# A minibinder against a SnoaL-like domain-containing protein

The binder covers a largely helical surface on a SnoaL-like domain-containing protein from sordariomyceta. One stretch of this surface offers hydrophobic side chains beside an aspartate, and another is rich in serine, threonine and lysine. The binder, 63 residues long, faces them with three strands and a helix.

Target sequence: MSSSPYPTKARIREIFAHLAVGDPVAFYAHVADDVDWTIMGSHALSGRYTDKATLTSKATSRTGGLFEGPVKMRIVDVIGGEVEEWAVVEMALDGICKNGLVYNNTYSWSTRWQNGKIVQVRAYLDGLILNRALAENEDKS

Starting binder sequence: SLDKIEMNLFQSLKDKKGRKYKVYSVDDNGKIYFLVVYKEDGKYYYQKADFDELVKIVKKIRA

Folding the sequences together gives this model.
Amino acid sequence: MSSSPYPTKARIREIFAHLAVGDPVAFYAHVADDVDWTIMGSHALSGRYTDKATLTSKATSRTGGLFEGPVKMRIVDVIGGEVEEWAVVEMALDGICKNGLVYNNTYSWSTRWQNGKIVQVRAYLDGLILNRALAENEDKS
Amino acid sequence: SLDKIEMNLFQSLKDKKGRKYKVYSVDDNGKIYFLVVYKEDGKYYYQKADFDELVKIVKKIRA
Repeated sequence: MSSSPYPTKARIREIFAHLAVGDPVAFYAHVADDVDWTIMGSHALSGRYTDKATLTSKATSRTGGLFEGPVKMRIVDVIGGEVEEWAVVEMALDGICKNGLVYNNTYSWSTRWQNGKIVQVRAYLDGLILNRALAENEDKS
Repeated sequence: SLDKIEMNLFQSLKDKKGRKYKVYSVDDNGKIYFLVVYKEDGKYYYQKADFDELVKIVKKIRA
């Protein structure tokens, strides 16, 4: 047996494929309950979340609410991993918000892996379009 | 009471028979859980879940 304790790029693509088909429940099953997840930037969703329930409730769900259908985050590239615990997953969301706003966002998530699960993320994205999408499409009063 | 409960749509999905489910994340005064909701014969059905239960429920819906 000669294997790294860290997932292969193929395994990482397999896990992120759940986001690519719009299945966040299946994706977050591979995220540790006490994940250290920082959404980078100075936009409405930015911040550090140290548990999966809060992250999904306060951040992920707000992005999902901007669209009529499932949110599909296409995998662009997977960089690193395999022999190291960090891998960067680059993704794109080519979507249209509820109000017709074209939402072409790009993401770079630096992900850290332990025991086959994501334990840390630094999530980079275009905060400008995100803030506009939230302002124009979020149903909260 | 209701002004301290926040609900957000987390996921929409269908089972193989075409029944539509909506999964909401709920923050009830700091208590976070999920609701799986569907409509059948004009009535709404709800199932409360934590995340681990939600994974199992979604698997059953997709099976």

All structures here are computed, and each outcome is judged from the modelled interface rather than measured. Each step makes its substitutions in the running best, which at first is the starting binder.

## Step 1: L to P at position 9, R to L at position 62

Binder L9, in the first strand, only grazes target S61 and G65, while R62, in the binder's helix, forms a salt bridge with target D23. The variant is predicted to bind more weakly and is dropped. P9 rests against target G65, but L62 hardly reaches D23. Losing the charge pair may be the cost, as may placing proline, which lacks a backbone NH, in a strand.

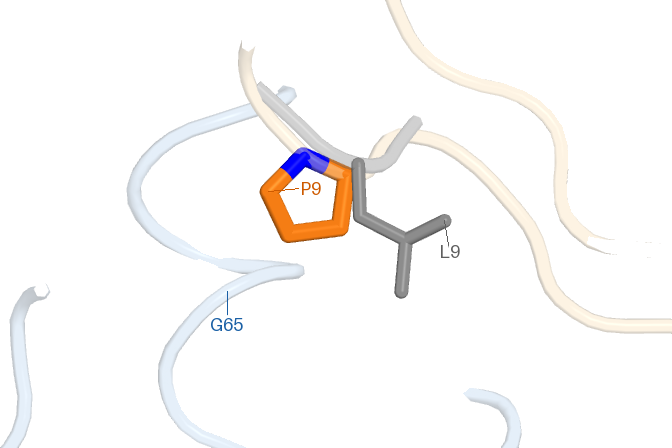
L to P at position 9 near target G65, with the old side chain gray, the new one orange and target residues blue. These views use one predicted model apiece and draw its polar contacts as dashes; some don't hold up in repeat predictions, and the text doesn't count them.

## Step 2: F to L at position 10, R to K at position 62

In the first strand, binder F10 lies against target P24, V25, Y28, T56, T60 and S61; binder R62 pairs with target D23. Predicted binding is improved, and this becomes the running best. L10 touches just V25 and T60, K62 keeps the salt bridge, and binder F51 loses contact with target A29. Leucine may fit more comfortably, but the contacts alone do not explain the gain.

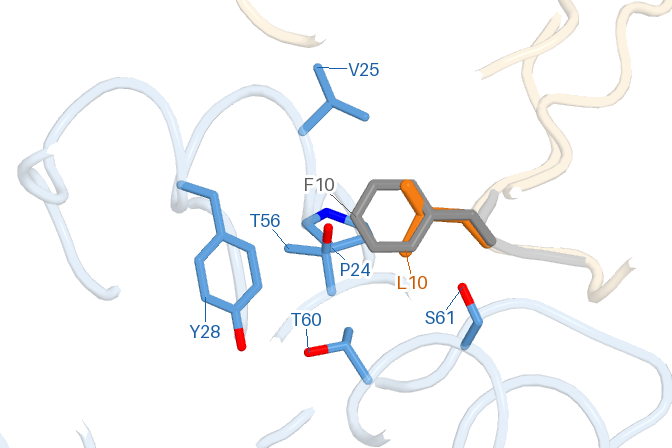
F to L at position 10, with target P24, V25, Y28, T56, T60 and S61.

## Step 3: S to T at position 25, I to K at position 32

Binder S25, in the second strand, touches target S57 and hydrogen-bonds to S61. Binder I32, in the third, covers target A53 and S57. The result is a poorer predicted binder and is set aside. T25 keeps serine's contacts and adds target T56, while K32 trades S57 for T54. Threonine may crowd its site, or lysine may cover this uncharged patch less well than isoleucine.

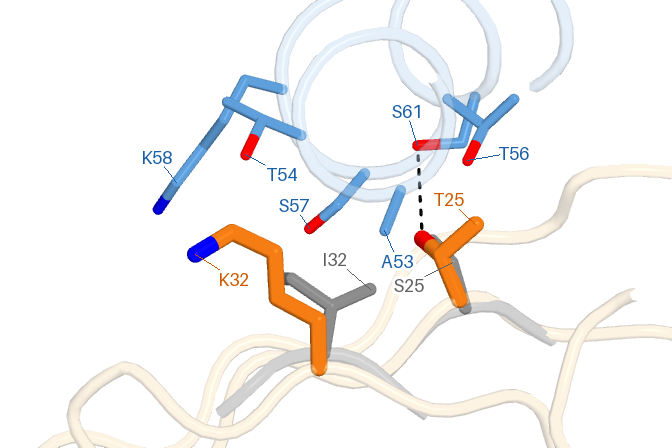
S to T at position 25 and I to K at position 32, with target A53, T54, T56, S57 and S61.

## Step 4: S to Y at position 12, S to A at position 25

Binder S12, in the first strand, has no steady partner, while S25 meets target S57 and S61. Predicted binding is stronger, and both substitutions are carried forward. Y12 lies along target loop residues E68, G69 and P70 and hydrogen-bonds to the E68 backbone. A25 still touches S57 but gives up the bond to S61, which binder L10 now contacts. Tyrosine's reach to the loop is a likely benefit, though alanine may contribute too.

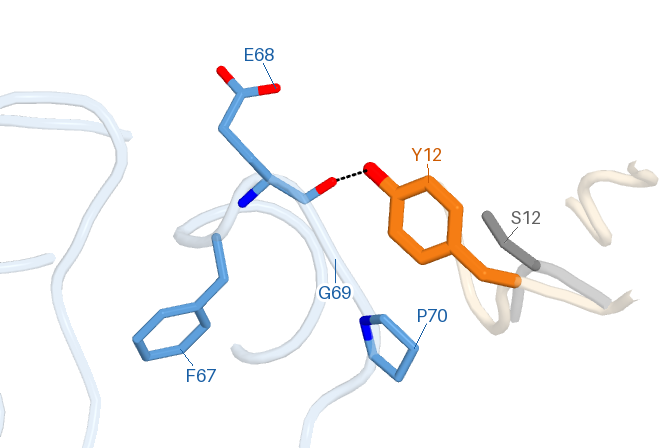
S to Y at position 12, with target F67, E68, G69 and P70.

## Step 5: A to D at position 25, F to D at position 34

Binder A25 sits against target S57, and F34, in the binder's third strand, brushes target A53 and T56. Predicted binding is greatly reduced, so the running best stays. The variant cannot be placed reliably on the target, leaving its contacts unknown. Burying two carboxylates against uncharged residues is plausibly too costly.

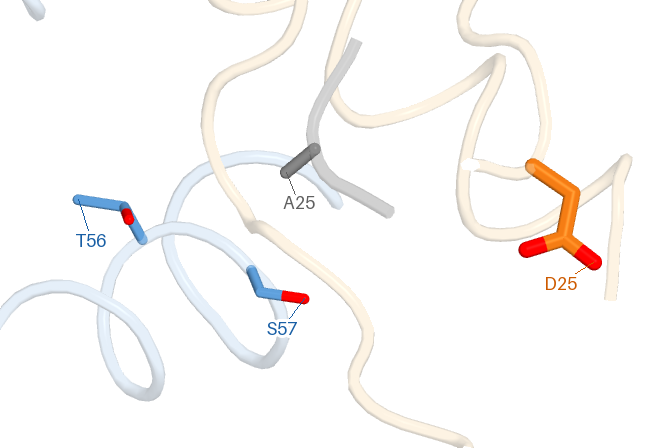
A to D at position 25, laid onto the earlier design's pose beside target T56 and S57.

## Step 6: Y to S at position 12, F to Y at position 34

Binder Y12 holds the target loop from E68 to P70, whereas F34 only skims target A53 and T56. Predicted binding is essentially unchanged, and the pair is not kept. S12 scarcely reaches target G22 and P70, while the new hydroxyl of Y34 hydrogen-bonds to T56. A loss at the loop and a gain at T56 may cancel.

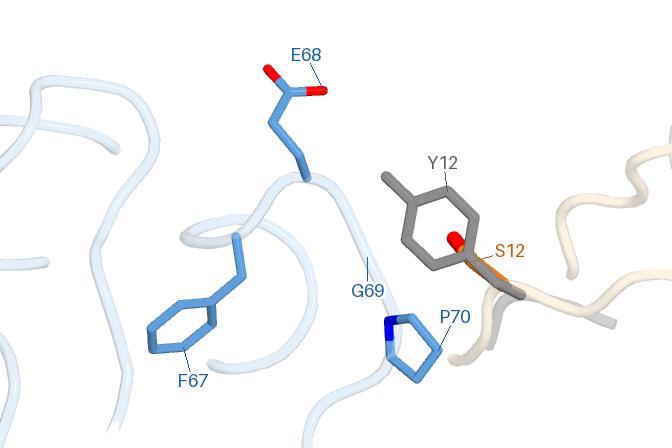
Y to S at position 12, with target F67, E68, G69 and P70.

## Step 7: L to V at position 9, F to Y at position 34

Both binder residues make only glancing contact, L9 with target S61 and G65, and F34 with target A53 and T56. This variant is predicted to bind more tightly and becomes the running best. V9 stays marginal, Y34 hydrogen-bonds to T56, and binder I32 gains target T54. Binder Y12 remains on the loop, though without its bond to the E68 backbone. The T56 bond probably helps, and valine's preference for strands may too.

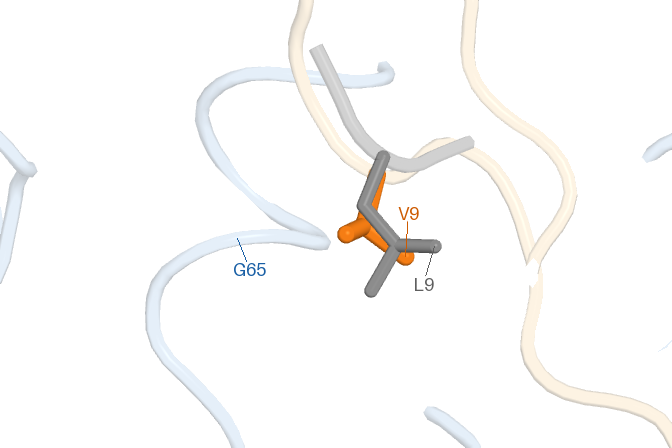
L to V at position 9, with target G65.

## Step 8: K to E at position 14, D to T at position 50

Neither binder K14, in the first strand, nor D50, in a loop, steadily touches the target. Predicted binding is about the same, and the running best stands. E14 and T50 also lack partners, which probably explains why the altered charges matter little.

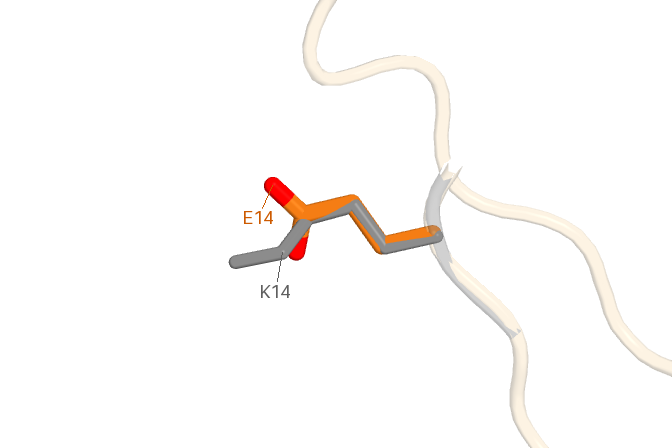
K to E at position 14, with no target residue close enough to draw.

## Step 9: V to Y at position 9, I to Y at position 32

Binder V9 grazes target S61, G64 and G65, and binder I32 covers target A53, T54 and S57. Predicted binding is much weaker, and the variant is discarded. Y9 makes little contact, while Y32 keeps isoleucine's partners and adds target K58. Elsewhere, binder L10 loses target S61, and binder Y12 loses its packing with target E68 and a hydrogen bond to the F67 backbone. The larger rings may shift the sheet enough to loosen its hold on the loop.

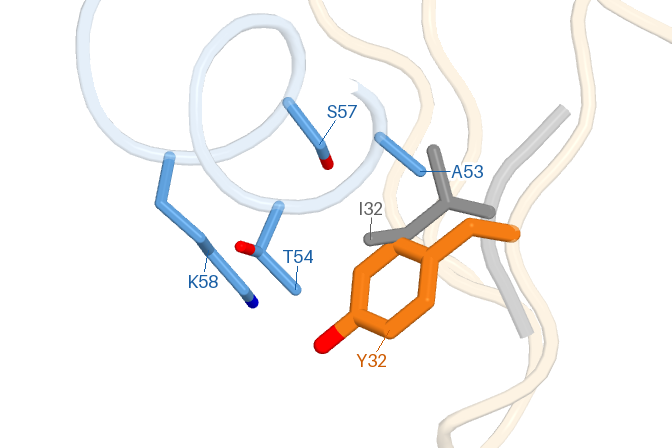
I to Y at position 32, with target A53, T54, S57 and K58.

## Step 10: L to A at position 35, E to K at position 40

Binder L35 and E40, both in the third strand, have no lasting target contact. The variant is predicted to bind about as tightly and is not retained. A35 and K40 make no steady contact either. Binder N8 and Y12 gain hydrogen bonds to the target backbone at S57 and G64, while binder E6 and V55 lose target K58 and A29, respectively. These shifts may balance out.

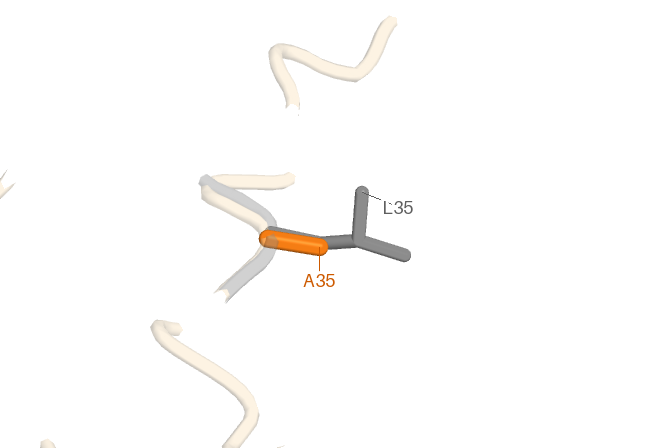
L to A at position 35, with no target residue near enough to show.

## Step 11: K to E at position 14, K to E at position 56

Binder K14 and K56, the latter in the helix, lack steady target partners. Reversing both charges leaves predicted binding much as it is, and neither reversal is kept. The glutamates likewise find no partner, so charge here seems to matter little.

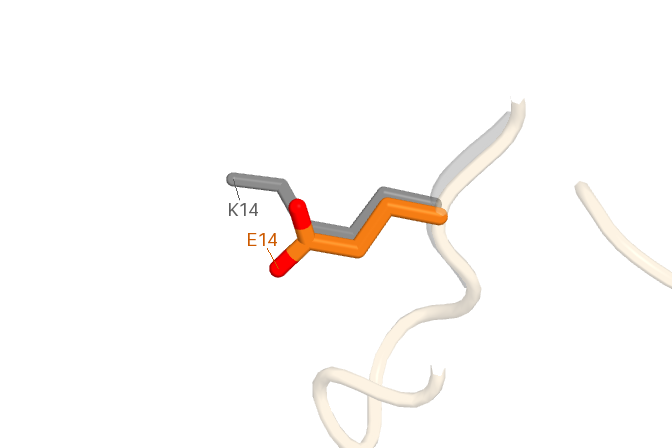
K to E at position 14, with no target residue in drawing range.

## Step 12: K to E at position 14, K to N at position 17

Binder K17 lies in a loop and, like K14, makes no steady contact with the target. The variant is neither a better nor a poorer predicted binder, so the lysines stay. E14 and N17 remain clear of the interface, the likely reason.

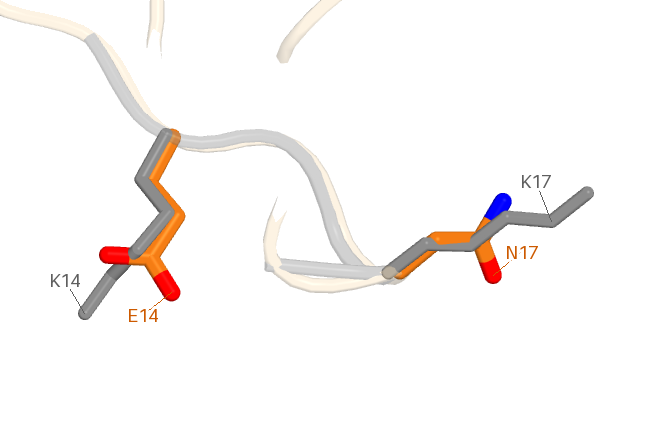
K to E at position 14 and K to N at position 17, with no target residue close enough to draw.

## Step 13: F to L at position 51, V to N at position 55

From the binder's helix, F51 nestles against target V25, Y28, A29 and K52, and V55 also meets A29. This is a far poorer predicted binder and is dropped. L51 keeps only K52, N55 merely brushes V25 and A29, and binder D52 comes near the similarly charged target D33. A smaller side chain and a polar one probably leave the hydrophobic patch poorly covered.

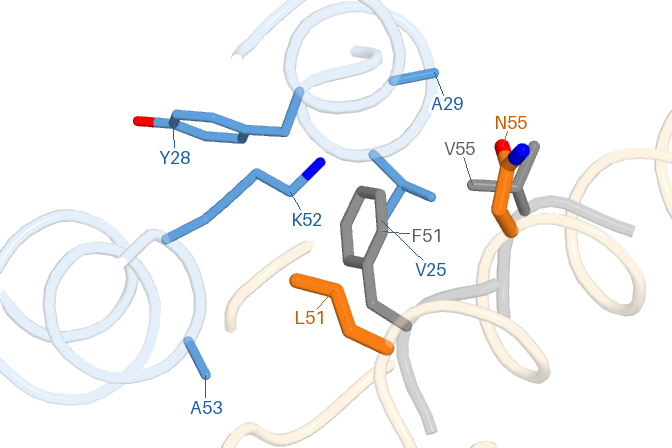
F to L at position 51 and V to N at position 55, with target V25, Y28, A29 and K52.

## Step 14: E to K at position 6, N to G at position 29

Binder E6, in the first strand, forms a salt bridge with target K58; binder N29, in a loop, has no steady partner. Predicted binding is roughly unchanged, and the running best stays. Neither K6 nor G29 engages the target. The lost bridge appears to be worth little, perhaps because water competes for both charges.

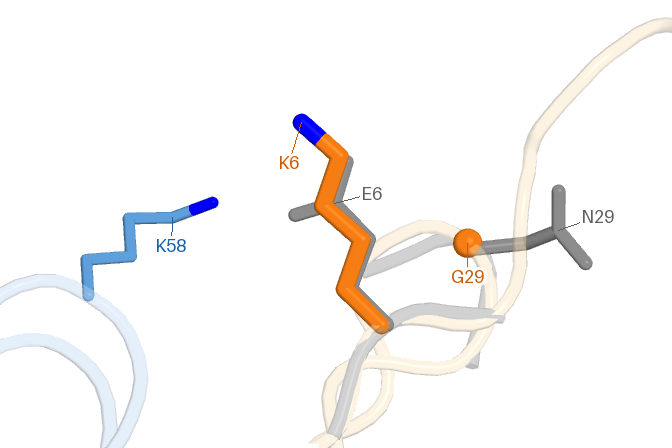
E to K at position 6 and N to G at position 29, with target K58.

## Step 15: K to N at position 4, N to G at position 29

Binder K4 and N29 are loop residues without persistent target contacts. There is no clear change in predicted binding, and the pair is not adopted. N4 and G29 gain no contacts, suggesting that these positions have little role at the interface.

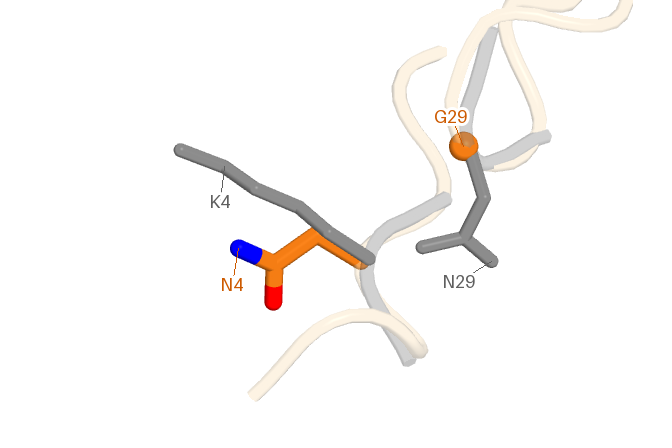
K to N at position 4 and N to G at position 29, with no target residue near enough to show.

## Step 16: Q to F at position 11, Y to S at position 12

Binder Q11, in the first strand, lies against target D23, P24 and V25, hydrogen-bonding to D23 and the V25 backbone. Binder Y12 covers target F67 through P70 and bonds to the F67 backbone. The variant is predicted to bind far more weakly and is discarded. F11 keeps the packing but neither hydrogen bond, and S12 lets go of the loop. Removing two neighboring anchors probably explains the drop, though their shares cannot be separated.

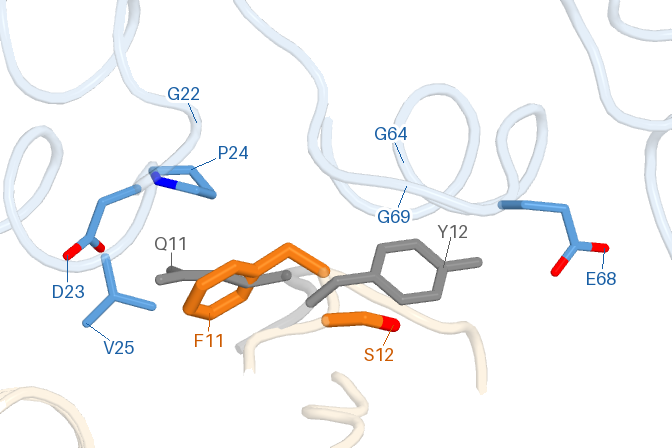
Q to F at position 11 and Y to S at position 12, with target D23, P24, V25, E68 and G69.

## Step 17: Q to K at position 11, K to E at position 62

Binder Q11 and K62 both engage target D23, by a hydrogen bond and a salt bridge respectively. Predicted binding is sharply reduced, so both stay in the running best. K11 makes its own salt bridge with D23 but lacks glutamine's bond to the target V25 backbone, while E62 brings a negative charge close to D23. Binder V55 and V58 lose target A29 and V25, suggesting that repulsion pushes the helix away.

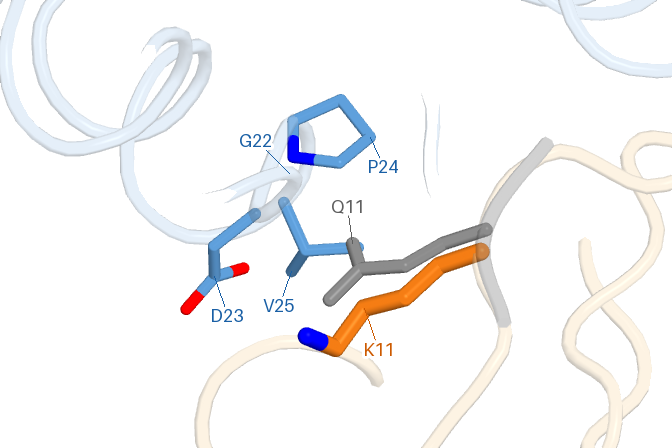
Q to K at position 11, with target G22, D23, P24 and V25.

## Step 18: F to L at position 51, L to A at position 54

Binder F51 spans target V25, Y28, A29 and K52, and its helix neighbor L54 presses on V25. Much weaker predicted binding follows, and the variant is set aside. L51 holds only Y28 and K52, A54 hardly reaches V25, and binder V55 loses A29. As in step 13, the patch seems to need hydrophobic bulk, although neither step isolates position 51.

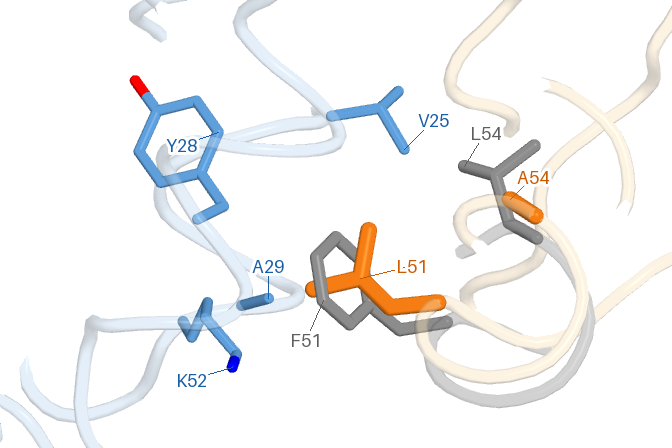
F to L at position 51 and L to A at position 54, with target V25, Y28, A29 and K52.

## Step 19: L to N at position 10, V to S at position 58

Binder L10 rests on target T60 and S61, and V58, in the binder's helix, on target V25. The variant is a much poorer predicted binder and is not kept. No trustworthy placement on the target emerges, so new contacts cannot be read. Polar side chains are probably costly to bury where these hydrophobic ones sit.

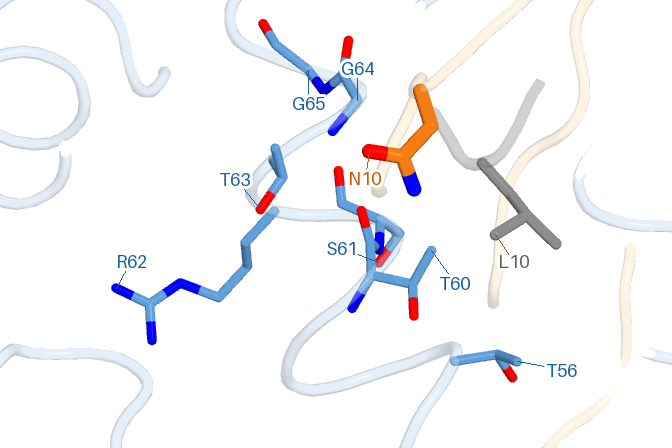
L to N at position 10, laid onto the earlier design's pose near target T56, T60 and S61.

## The final design

The overall best is the design from step 7, which is predicted to bind far more tightly than the start and has a confidently modelled interface. It carries L to V at position 9, F to L at position 10, S to Y at position 12, S to A at position 25, F to Y at position 34 and R to K at position 62.

Final binder sequence: SLDKIEMNVLQYLKDKKGRKYKVYAVDDNGKIYYLVVYKEDGKYYYQKADFDELVKIVKKIKA

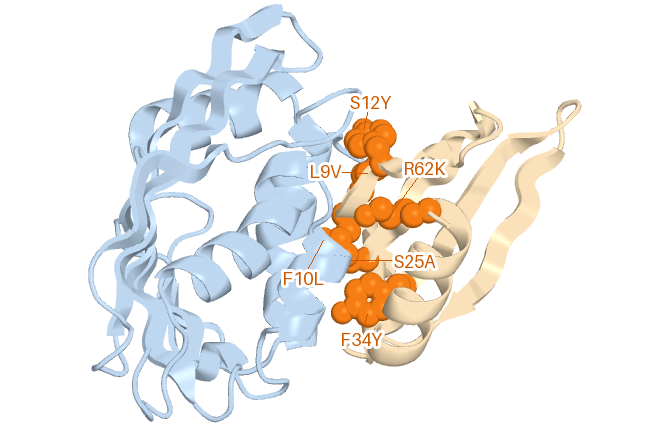
The final complex, with the target pale blue, the binder pale orange and side chains that differ from the start as orange spheres.

## What this target wants from a binder

Because substitutions come in pairs, the preferences of single positions are inferences. The predictions favor hydrophobic cover for target V25, Y28 and A29, supplied by an aromatic F51 with L54, V55 and V58 on the binder's helix. Against the target stretch from A53 to S61, they favor aliphatic side chains of modest size: binder L10, A25 and I32.

Around this packing, they favor well-placed polar groups. Binder Q11 hydrogen-bonds to target D23 and the V25 backbone, and a positive residue at binder position 62 pairs with D23. Tyrosines at binder positions 12 and 34 reach the target's F67 to P70 loop and T56, respectively.

Predicted binding changes little with the substitutions tried at binder positions 4, 6, 14, 17, 29, 35, 40, 50 and 56. The predictions disfavor designs that shrink the helix's hydrophobic face, make the packing residues polar, put tyrosines at both 9 and 32, strip the hydrogen bonds from 11 and 12, or place acidic residues at 25 and 34 or beside target D23.